Q: The target is a DUF559 domain-containing protein from Labrys.

Target sequence: MEDPRPYRYSSRKFARERRRLMTKSESMLWWELRSGGVGVKFRRQMPIGPYTVDFASHEVALVVEVDGRTHENEEAAAYDRERQAWLERQGWRVLRLPDDLVIGSLQLAVDRIKAPCVRLTK

Starting nanobody, numbered sequentially along the chain: QVQLQESGGGLVQAGGSLRLSCAASGTDFSLNDVGWYRQAPGKERELVAGITVGGILVYADSVKSRFTISRDNAKNTVYLQMNSLKPEDTAVYYCAAFDDDDDDLSYWGQGTQVTVSS

Co-folded model of the target and the binder:
């Protein structure tokens, strides 16, 4: 069985580029998710297949996306649906958070992430 | 060996001010995202303020406009200026630094108590 580890950035330049591409809301959320801040490990800007997702946790198979609910045209909406369907076929759960929720009520956004991170071992 | 040392906490009346400092050794703060977190009794740890390597500032809504994070790279120190303090700001405040290249690598101080009396 091959190691499924994702592509890793080890250079300072690539790490800085990832951080510079993050939106304000994504940056705010990462401050809460990093270092196991919700009880499970998340990675940011994680490549999964042909896509790069905002945040993902292997531990709970959860993708978290921060986006506006503005699919301003049908082409963008169709792309997002296909992307999410593909991720779900690979075994990922996808939680999408509105951009304005993260900016306006970060703790509520964090609480929404915590719910699917609860693991039932019994 | 990386060490972070918080200072500046204490007891203050509501409406007052405190300035927290986080001095680092063993790492270059200009290469780290650095943040202040707090934890009050019976509550989970929450972000207070952060400053990225690129200088972008993030604040929790509950402290926005009252608190200011700043960095002095020459002194390898990050500050949190806390104004108009409220009793709900009472918590242990932690400084954390995050490696710019390895998201798994973080450093935390021991924390400093801030108590705001009404």
């Amino acid at each position: 069985m091959e190691d499924p580890r994702p592509y890793r950035y080890s250079s300072r330049k690539f790490a800085r580029e990832r951080r510079r591409l993050m939106t304000k809301s994504e940056s705010m959320l990462w401050w809460e998710l990093r270092s196991g801040g919700v009880g499970v490990k998340f990675r940011r800007q994680m490549p999964i297949g042909p896509y790069t997702v905002d945040f993902a946790s292997h531990e709970v198979a959860l993708v978290v996306e921060v986006d506006g609910r503005t699919h301003e045209n049908e082409e963008a909406a169709a792309y997002d649906r296909e992307r999410q369907a593909w991720l779900e076929r690979q075994g990922w759960r996808v939680l999408r958070l509105p951009d304005d929720l993260v900016i306006g009520s970060l703790q509520l956004a964090v609480d929404r992430i915590k719910a699917p991170c609860v693991r039932l071992t019994k | 060996q990386v060490q972070l040392q918080e200072s500046g906490g204490g007891l203050v009346q509501a409406g007052g001010s405190l300035r927290l400092s986080c001095a680092a050794s063993g790492t270059d703060f200009s290469l780290n995202d650095v943040g202040w977190y707090r934890q009050a009794p019976g509550k989970e740890r929450e972000l207070v303020a952060g400053i990225t390597v690129g200088g972008i500032l993030v604040y929790a809504d509950s402290v926005k406009s009252r608190f200011t994070i700043s960095r002095d790279n020459a002194k390898n120190t990050v500050y949190l200026q806390m104004n108009s303090l409220k009793p709900e700001d009472t918590a242990v405040y932690y400084c954390a630094a995050f490696d710019d290249d390895d998201d798994d690598l973080s450093y935390w101080g021991q924390g400093t108590q801030v108590t705001v009396s009404s």

A: All structures and binding outcomes here are computed predictions, and none is measured in an experiment.

Q: The first step is D to E at position 101, in CDR3. Which is predicted to bind more tightly, the variant or the start?

A: Neither; they look equivalent. D101 only grazes the target around R12, A15 and R18, and the longer glutamate just brushes R12, R16 and R19. A few contacts change elsewhere without net benefit, so the start remains the incumbent.

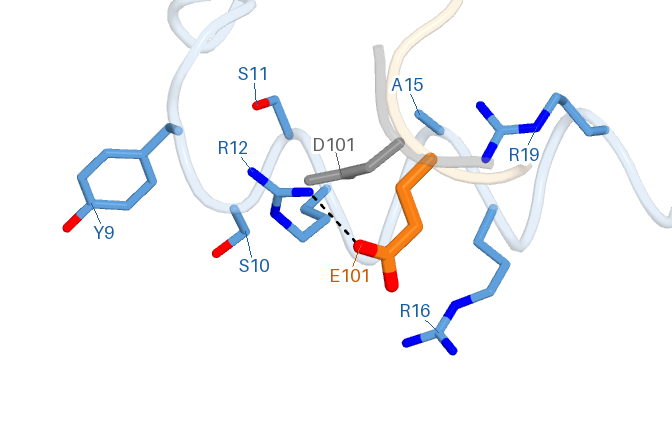
D to E at position 101 near target R12, R16 and R19, with the old side chain gray, the new one orange and target residues blue. Throughout, dashed lines are the polar contacts of just the one model drawn; the description keeps to bonds found in a majority of the models.

Q: Which way does predicted affinity move with V to F at position 34, in CDR1?

A: It stays put. Both residues make only glancing contact with target W31, so the ring adds little. The mutation is not kept.

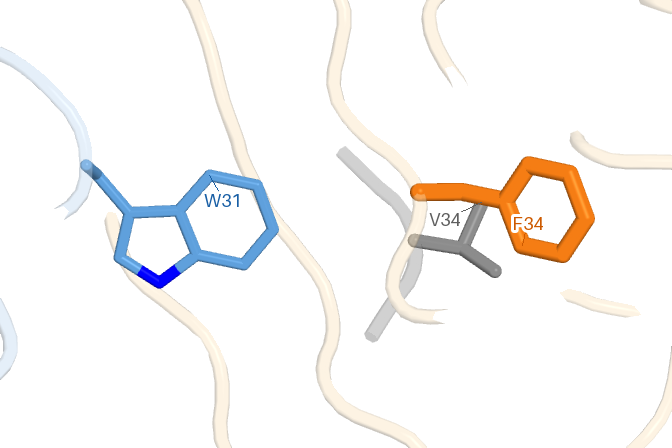
V to F at position 34, with target W31.

Q: True or false: V to S at position 58, in CDR2, changes predicted binding very little.

A: True. Valine rests against target M28 and W31, which serine hardly reaches. That packing may be dispensable, or offset by a new salt bridge from binder D100 to target R19. Valine stays.

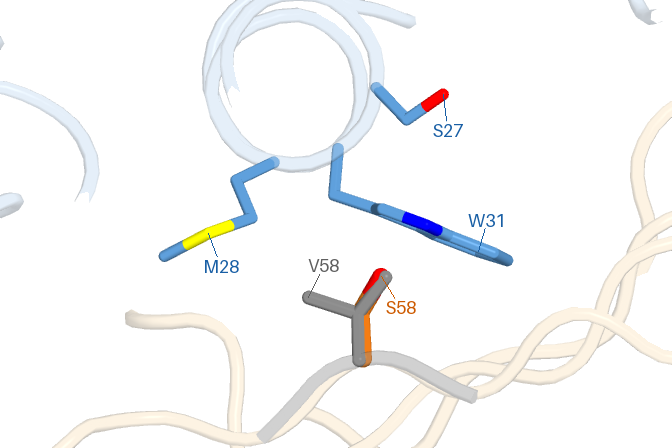
V to S at position 58, with target S27, M28 and W31.

Q: With L to M at position 31, in CDR1, does the model favor the variant or the incumbent?

A: Neither. Leucine lies against target R12, while methionine finds no lasting partner, suggesting that this contact contributes little. The incumbent stands.

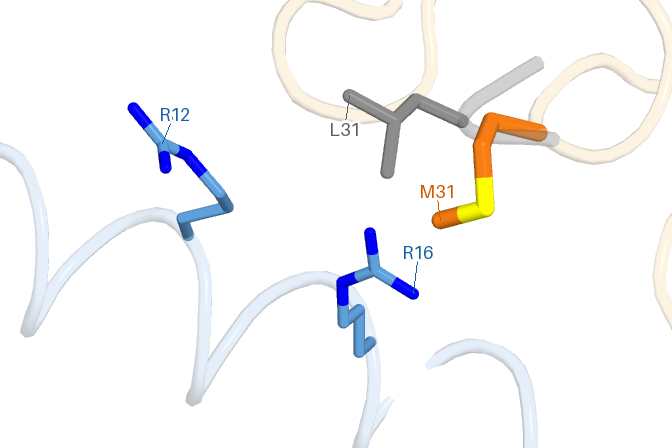
L to M at position 31, with target R12 and R16.

Q: Where does G to R at position 35, in CDR1, take predicted affinity?

A: Sharply downward. Glycine sits just within reach of target W31, and with arginine the model cannot place the binder reliably. There is probably no room for the side chain, and glycine stays.

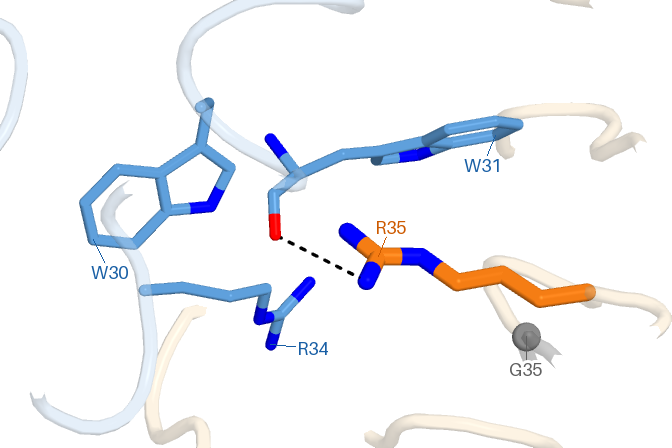
G to R at position 35, with target W30, W31 and R34.

Q: Is it true that G to D at position 50, in CDR2, makes little difference to predicted binding?

A: No, it deteriorates greatly. This glycine also borders target W31, and the variant has no dependable docked arrangement. Aspartate plausibly crowds the ring or buries a charge beside it, so the mutation is dropped.

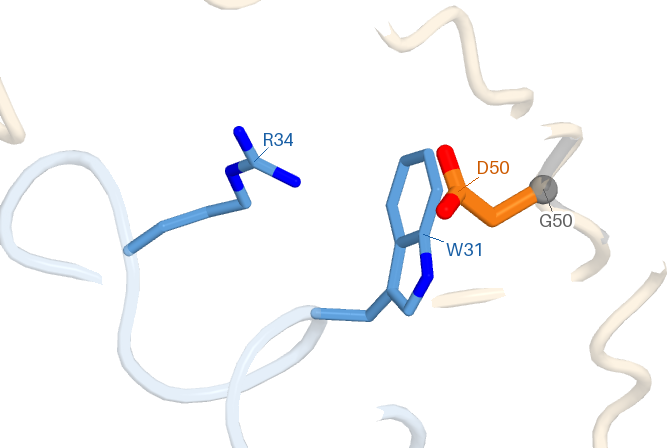
G to D at position 50, laid onto the incumbent's pose, with target W31 and R34.

Q: Take D to V at position 100, in CDR3. Which design is expected to bind more tightly?

A: The variant, which becomes the incumbent. Aspartate forms a salt bridge with target R12; valine instead packs against R16 and R19 and hydrogen-bonds to R19 through the backbone. The binder shifts, bringing its V53 onto target R20 and its I56 onto K24 and S27, while framework Y37, E44 and L47 lose polar contacts. Arginine has a hydrocarbon stem that suits nonpolar neighbors, and that packing, together with the wider CDR2 contact, probably outweighs the losses.

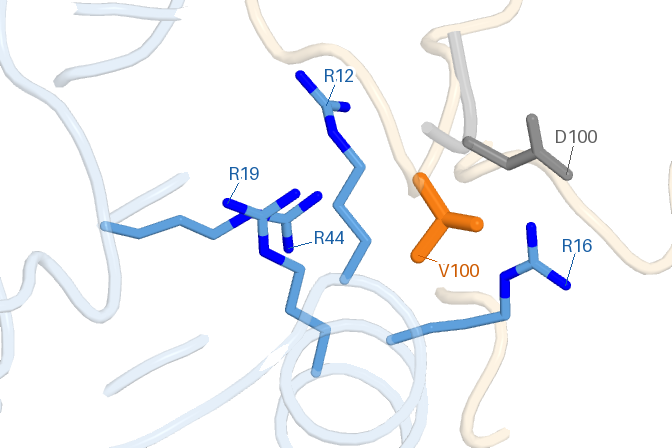
D to V at position 100, with target R12, R16, R19 and R44.

Q: How does predicted affinity respond to V to H at position 58?

A: It falls. Histidine keeps valine's contact with target W31 and adds a hydrogen bond to E32, but gives up M28, and binder I56 comes off target K24 and S27. Since serine is tolerated in the starting design, bulk disturbing CDR2 seems a likelier cause than the lost M28 contact. Valine stays.

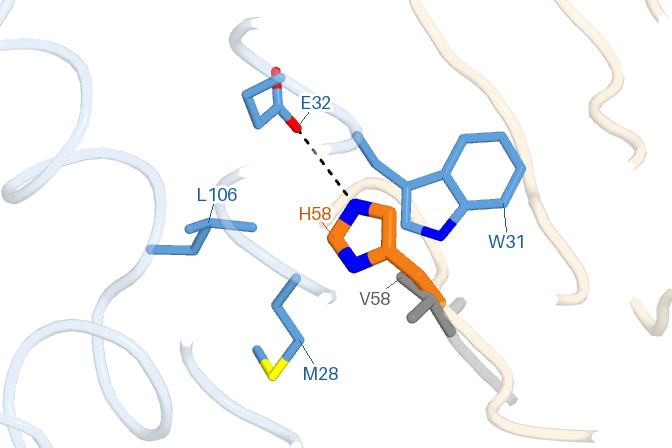
V to H at position 58, with target M28, W31 and E32.

Q: True or false: L to T at position 57, in CDR2, leaves predicted binding much the same.

A: False; it weakens. Leucine only skims target K24, and threonine makes no consistent contact. Binder V53 also loses target R20, and I56 loses S27, so the effect may be indirect, with threonine's branching near the backbone altering the loop. The mutation is set aside.

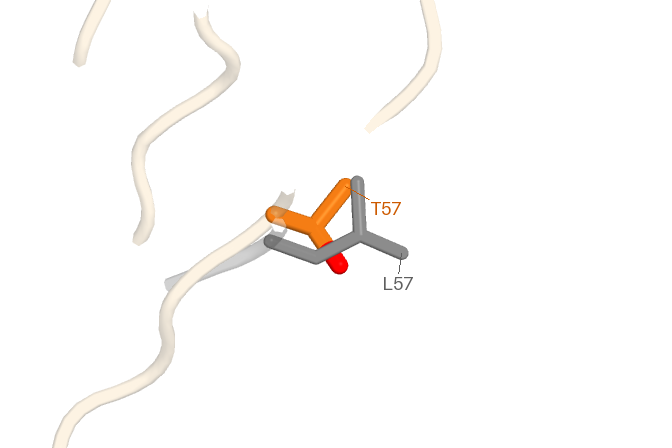
L to T at position 57, with no target residue close enough to be drawn.

Q: Compare G to A at position 35 with the incumbent. Which has the stronger predicted binding?

A: The incumbent, by a wide margin, so it stays. Alanine presses on target W31 where glycine scarcely meets it, but binder D33 loses its packing on target R34, and D101 on R16. Even a methyl group seems to keep the surfaces from settling together.

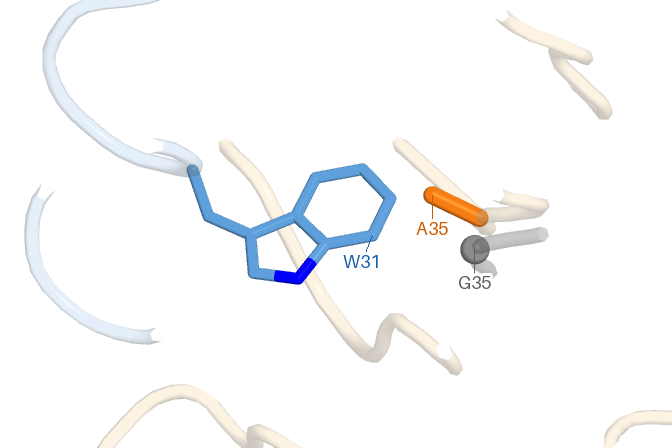
G to A at position 35, with target W31.

Q: In which direction does D to L at position 101 move predicted affinity?

A: Upward, and the mutation joins V100 in the incumbent. In the shifted pose, aspartate packs on target R16 and forms a salt bridge with it. Leucine gives up the charge pair but spreads across R12, A15 and R16, while binder V100 gains a backbone hydrogen bond to target R44. This helix face appears to reward nonpolar coverage, which the earlier glutamate does not supply.

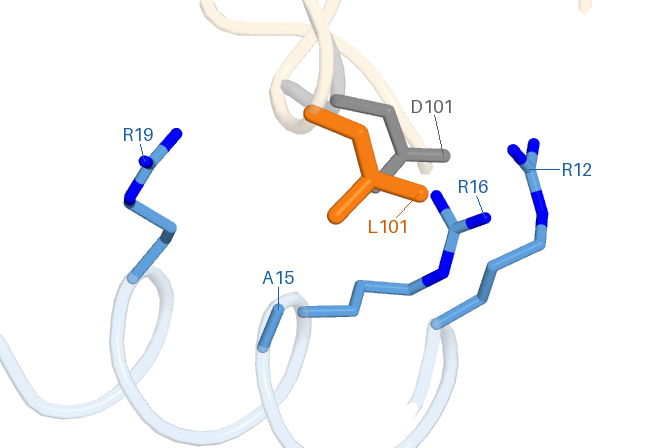
D to L at position 101, with target R12, A15, R16 and R19.

Q: True or false: F to D at position 98, in CDR3, hardly affects predicted binding.

A: False; it becomes far weaker. Phenylalanine packs against target W31 and R34, and with aspartate no convincing complex emerges. A small acid presumably cannot replace that broad ring, even with an arginine nearby. Phenylalanine stays.

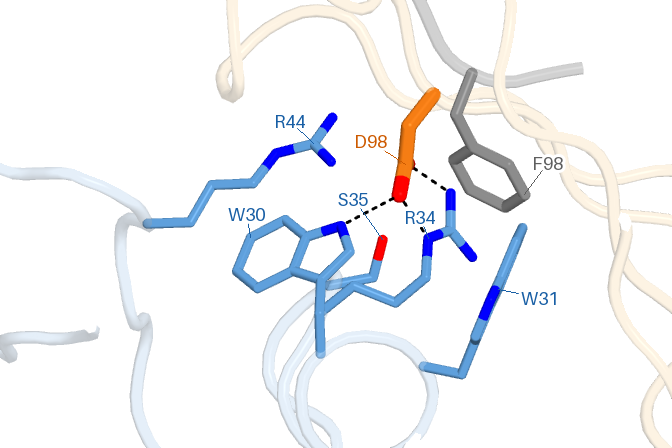
F to D at position 98, with target W30, W31, R34 and R44.

Q: For L to H at position 57, which is modelled as the tighter binder?

A: They look alike, so leucine stays. In the current incumbent this position hydrogen-bonds to target K24 through its backbone, and histidine does the same. Like leucine and unlike threonine, it is unbranched at the first side-chain carbon, which may preserve the loop's shape.

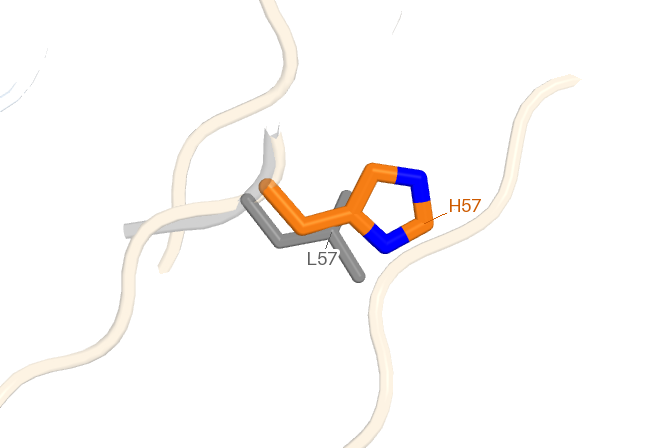
L to H at position 57, with no target residue close enough to be drawn.

Q: Which way does computed affinity go with G to N at position 35?

A: Steeply down, and glycine is kept. Asparagine turns a faint touch on target W31 into packing and a hydrogen bond, but binder D33 and F98 lose their packing on that ring, and L57 its bond to target K24. With arginine and alanine, this suggests that the empty space itself matters.

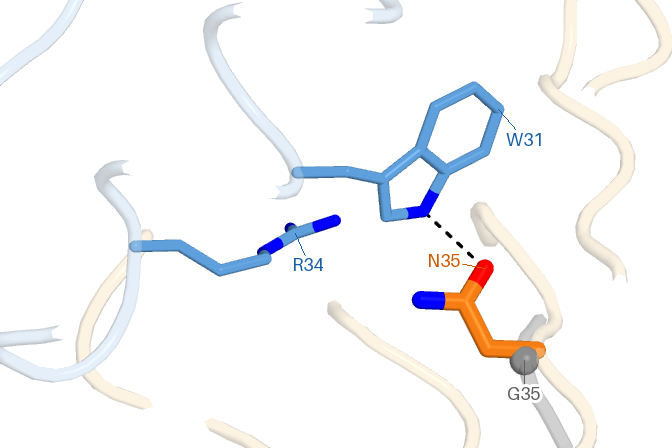
G to N at position 35, with target W31 and R34.

Q: Is predicted binding largely unchanged by V to D at position 53, in CDR2?

A: No, it worsens. Valine rests on target R20, whereas aspartate forms salt bridges with R16 and R19. The binder shifts, its D33 losing contacts with target R34 and R44, and its I56 with K24. The new charge pairs seem to draw it into a poorer position, and the mutation is dropped.

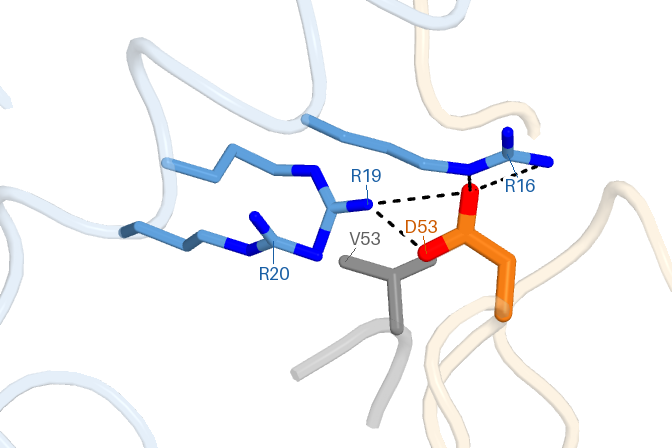
V to D at position 53, with target R16, R19 and R20.

Q: With I to F at position 56, in CDR2, which design does the prediction prefer?

A: The incumbent, by far. Isoleucine fits against target T23, K24 and S27, while phenylalanine lies on K24 and M28. The pose moves, taking binder V53 off target R20 and costing D33 contacts with R34 and R44. The ring is probably too large for this spot, so isoleucine stays.

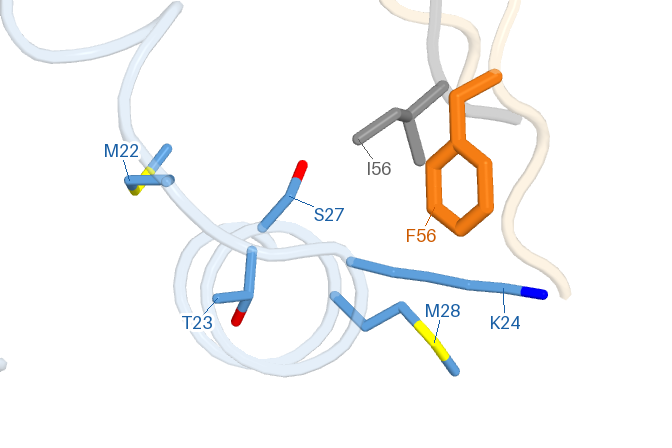
I to F at position 56, with target T23, K24, S27 and M28.

Q: Which design is best overall?

A: The one carrying D to V at position 100 and D to L at position 101. It is predicted to bind far better than the start, with a confidently modelled interface.

Final sequence: QVQLQESGGGLVQAGGSLRLSCAASGTDFSLNDVGWYRQAPGKERELVAGITVGGILVYADSVKSRFTISRDNAKNTVYLQMNSLKPEDTAVYYCAAFDVLDDDLSYWGQGTQVTVSS

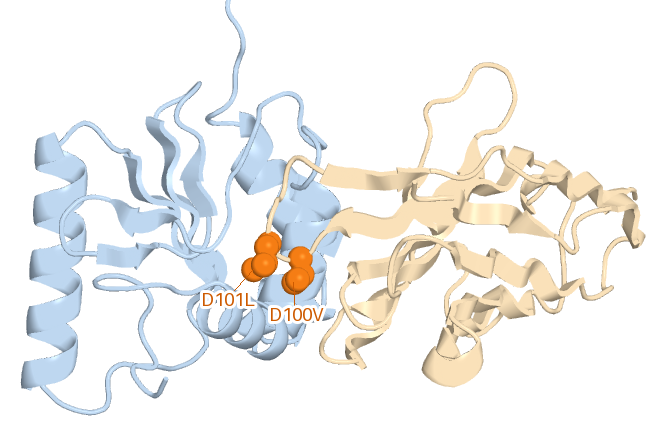
The final complex, with the target pale blue, the binder pale orange and side chains that differ from the start as orange spheres.

Q: What does this target want from a binder?

A: The predictions favor a close fit around target W31, supplied by binder D33, Y37, L47, V58 and the ring of F98, with glycines at 35 and 50 apparently leaving room. Along the helix bearing target R12, A15, R16, R19 and R20, they favor aliphatic side chains at binder positions 53, 100 and 101. Binder I56 suits the patch at target T23, K24 and S27, with the backbone of 57 bonding to K24.

Acids have a place too, though these ones are untested by mutation: binder D33 pairs with target R34 and R44, D103 with R19 and R44, and D104 with K41 and R43.

The predictions argue against side chains at 35, aspartate at 50, 53 or 98, bulky rings at 56 or 58, and threonine at 57. Despite the target's many arginines, they favor preserving the packing over adding a salt bridge or hydrogen bond that disturbs it.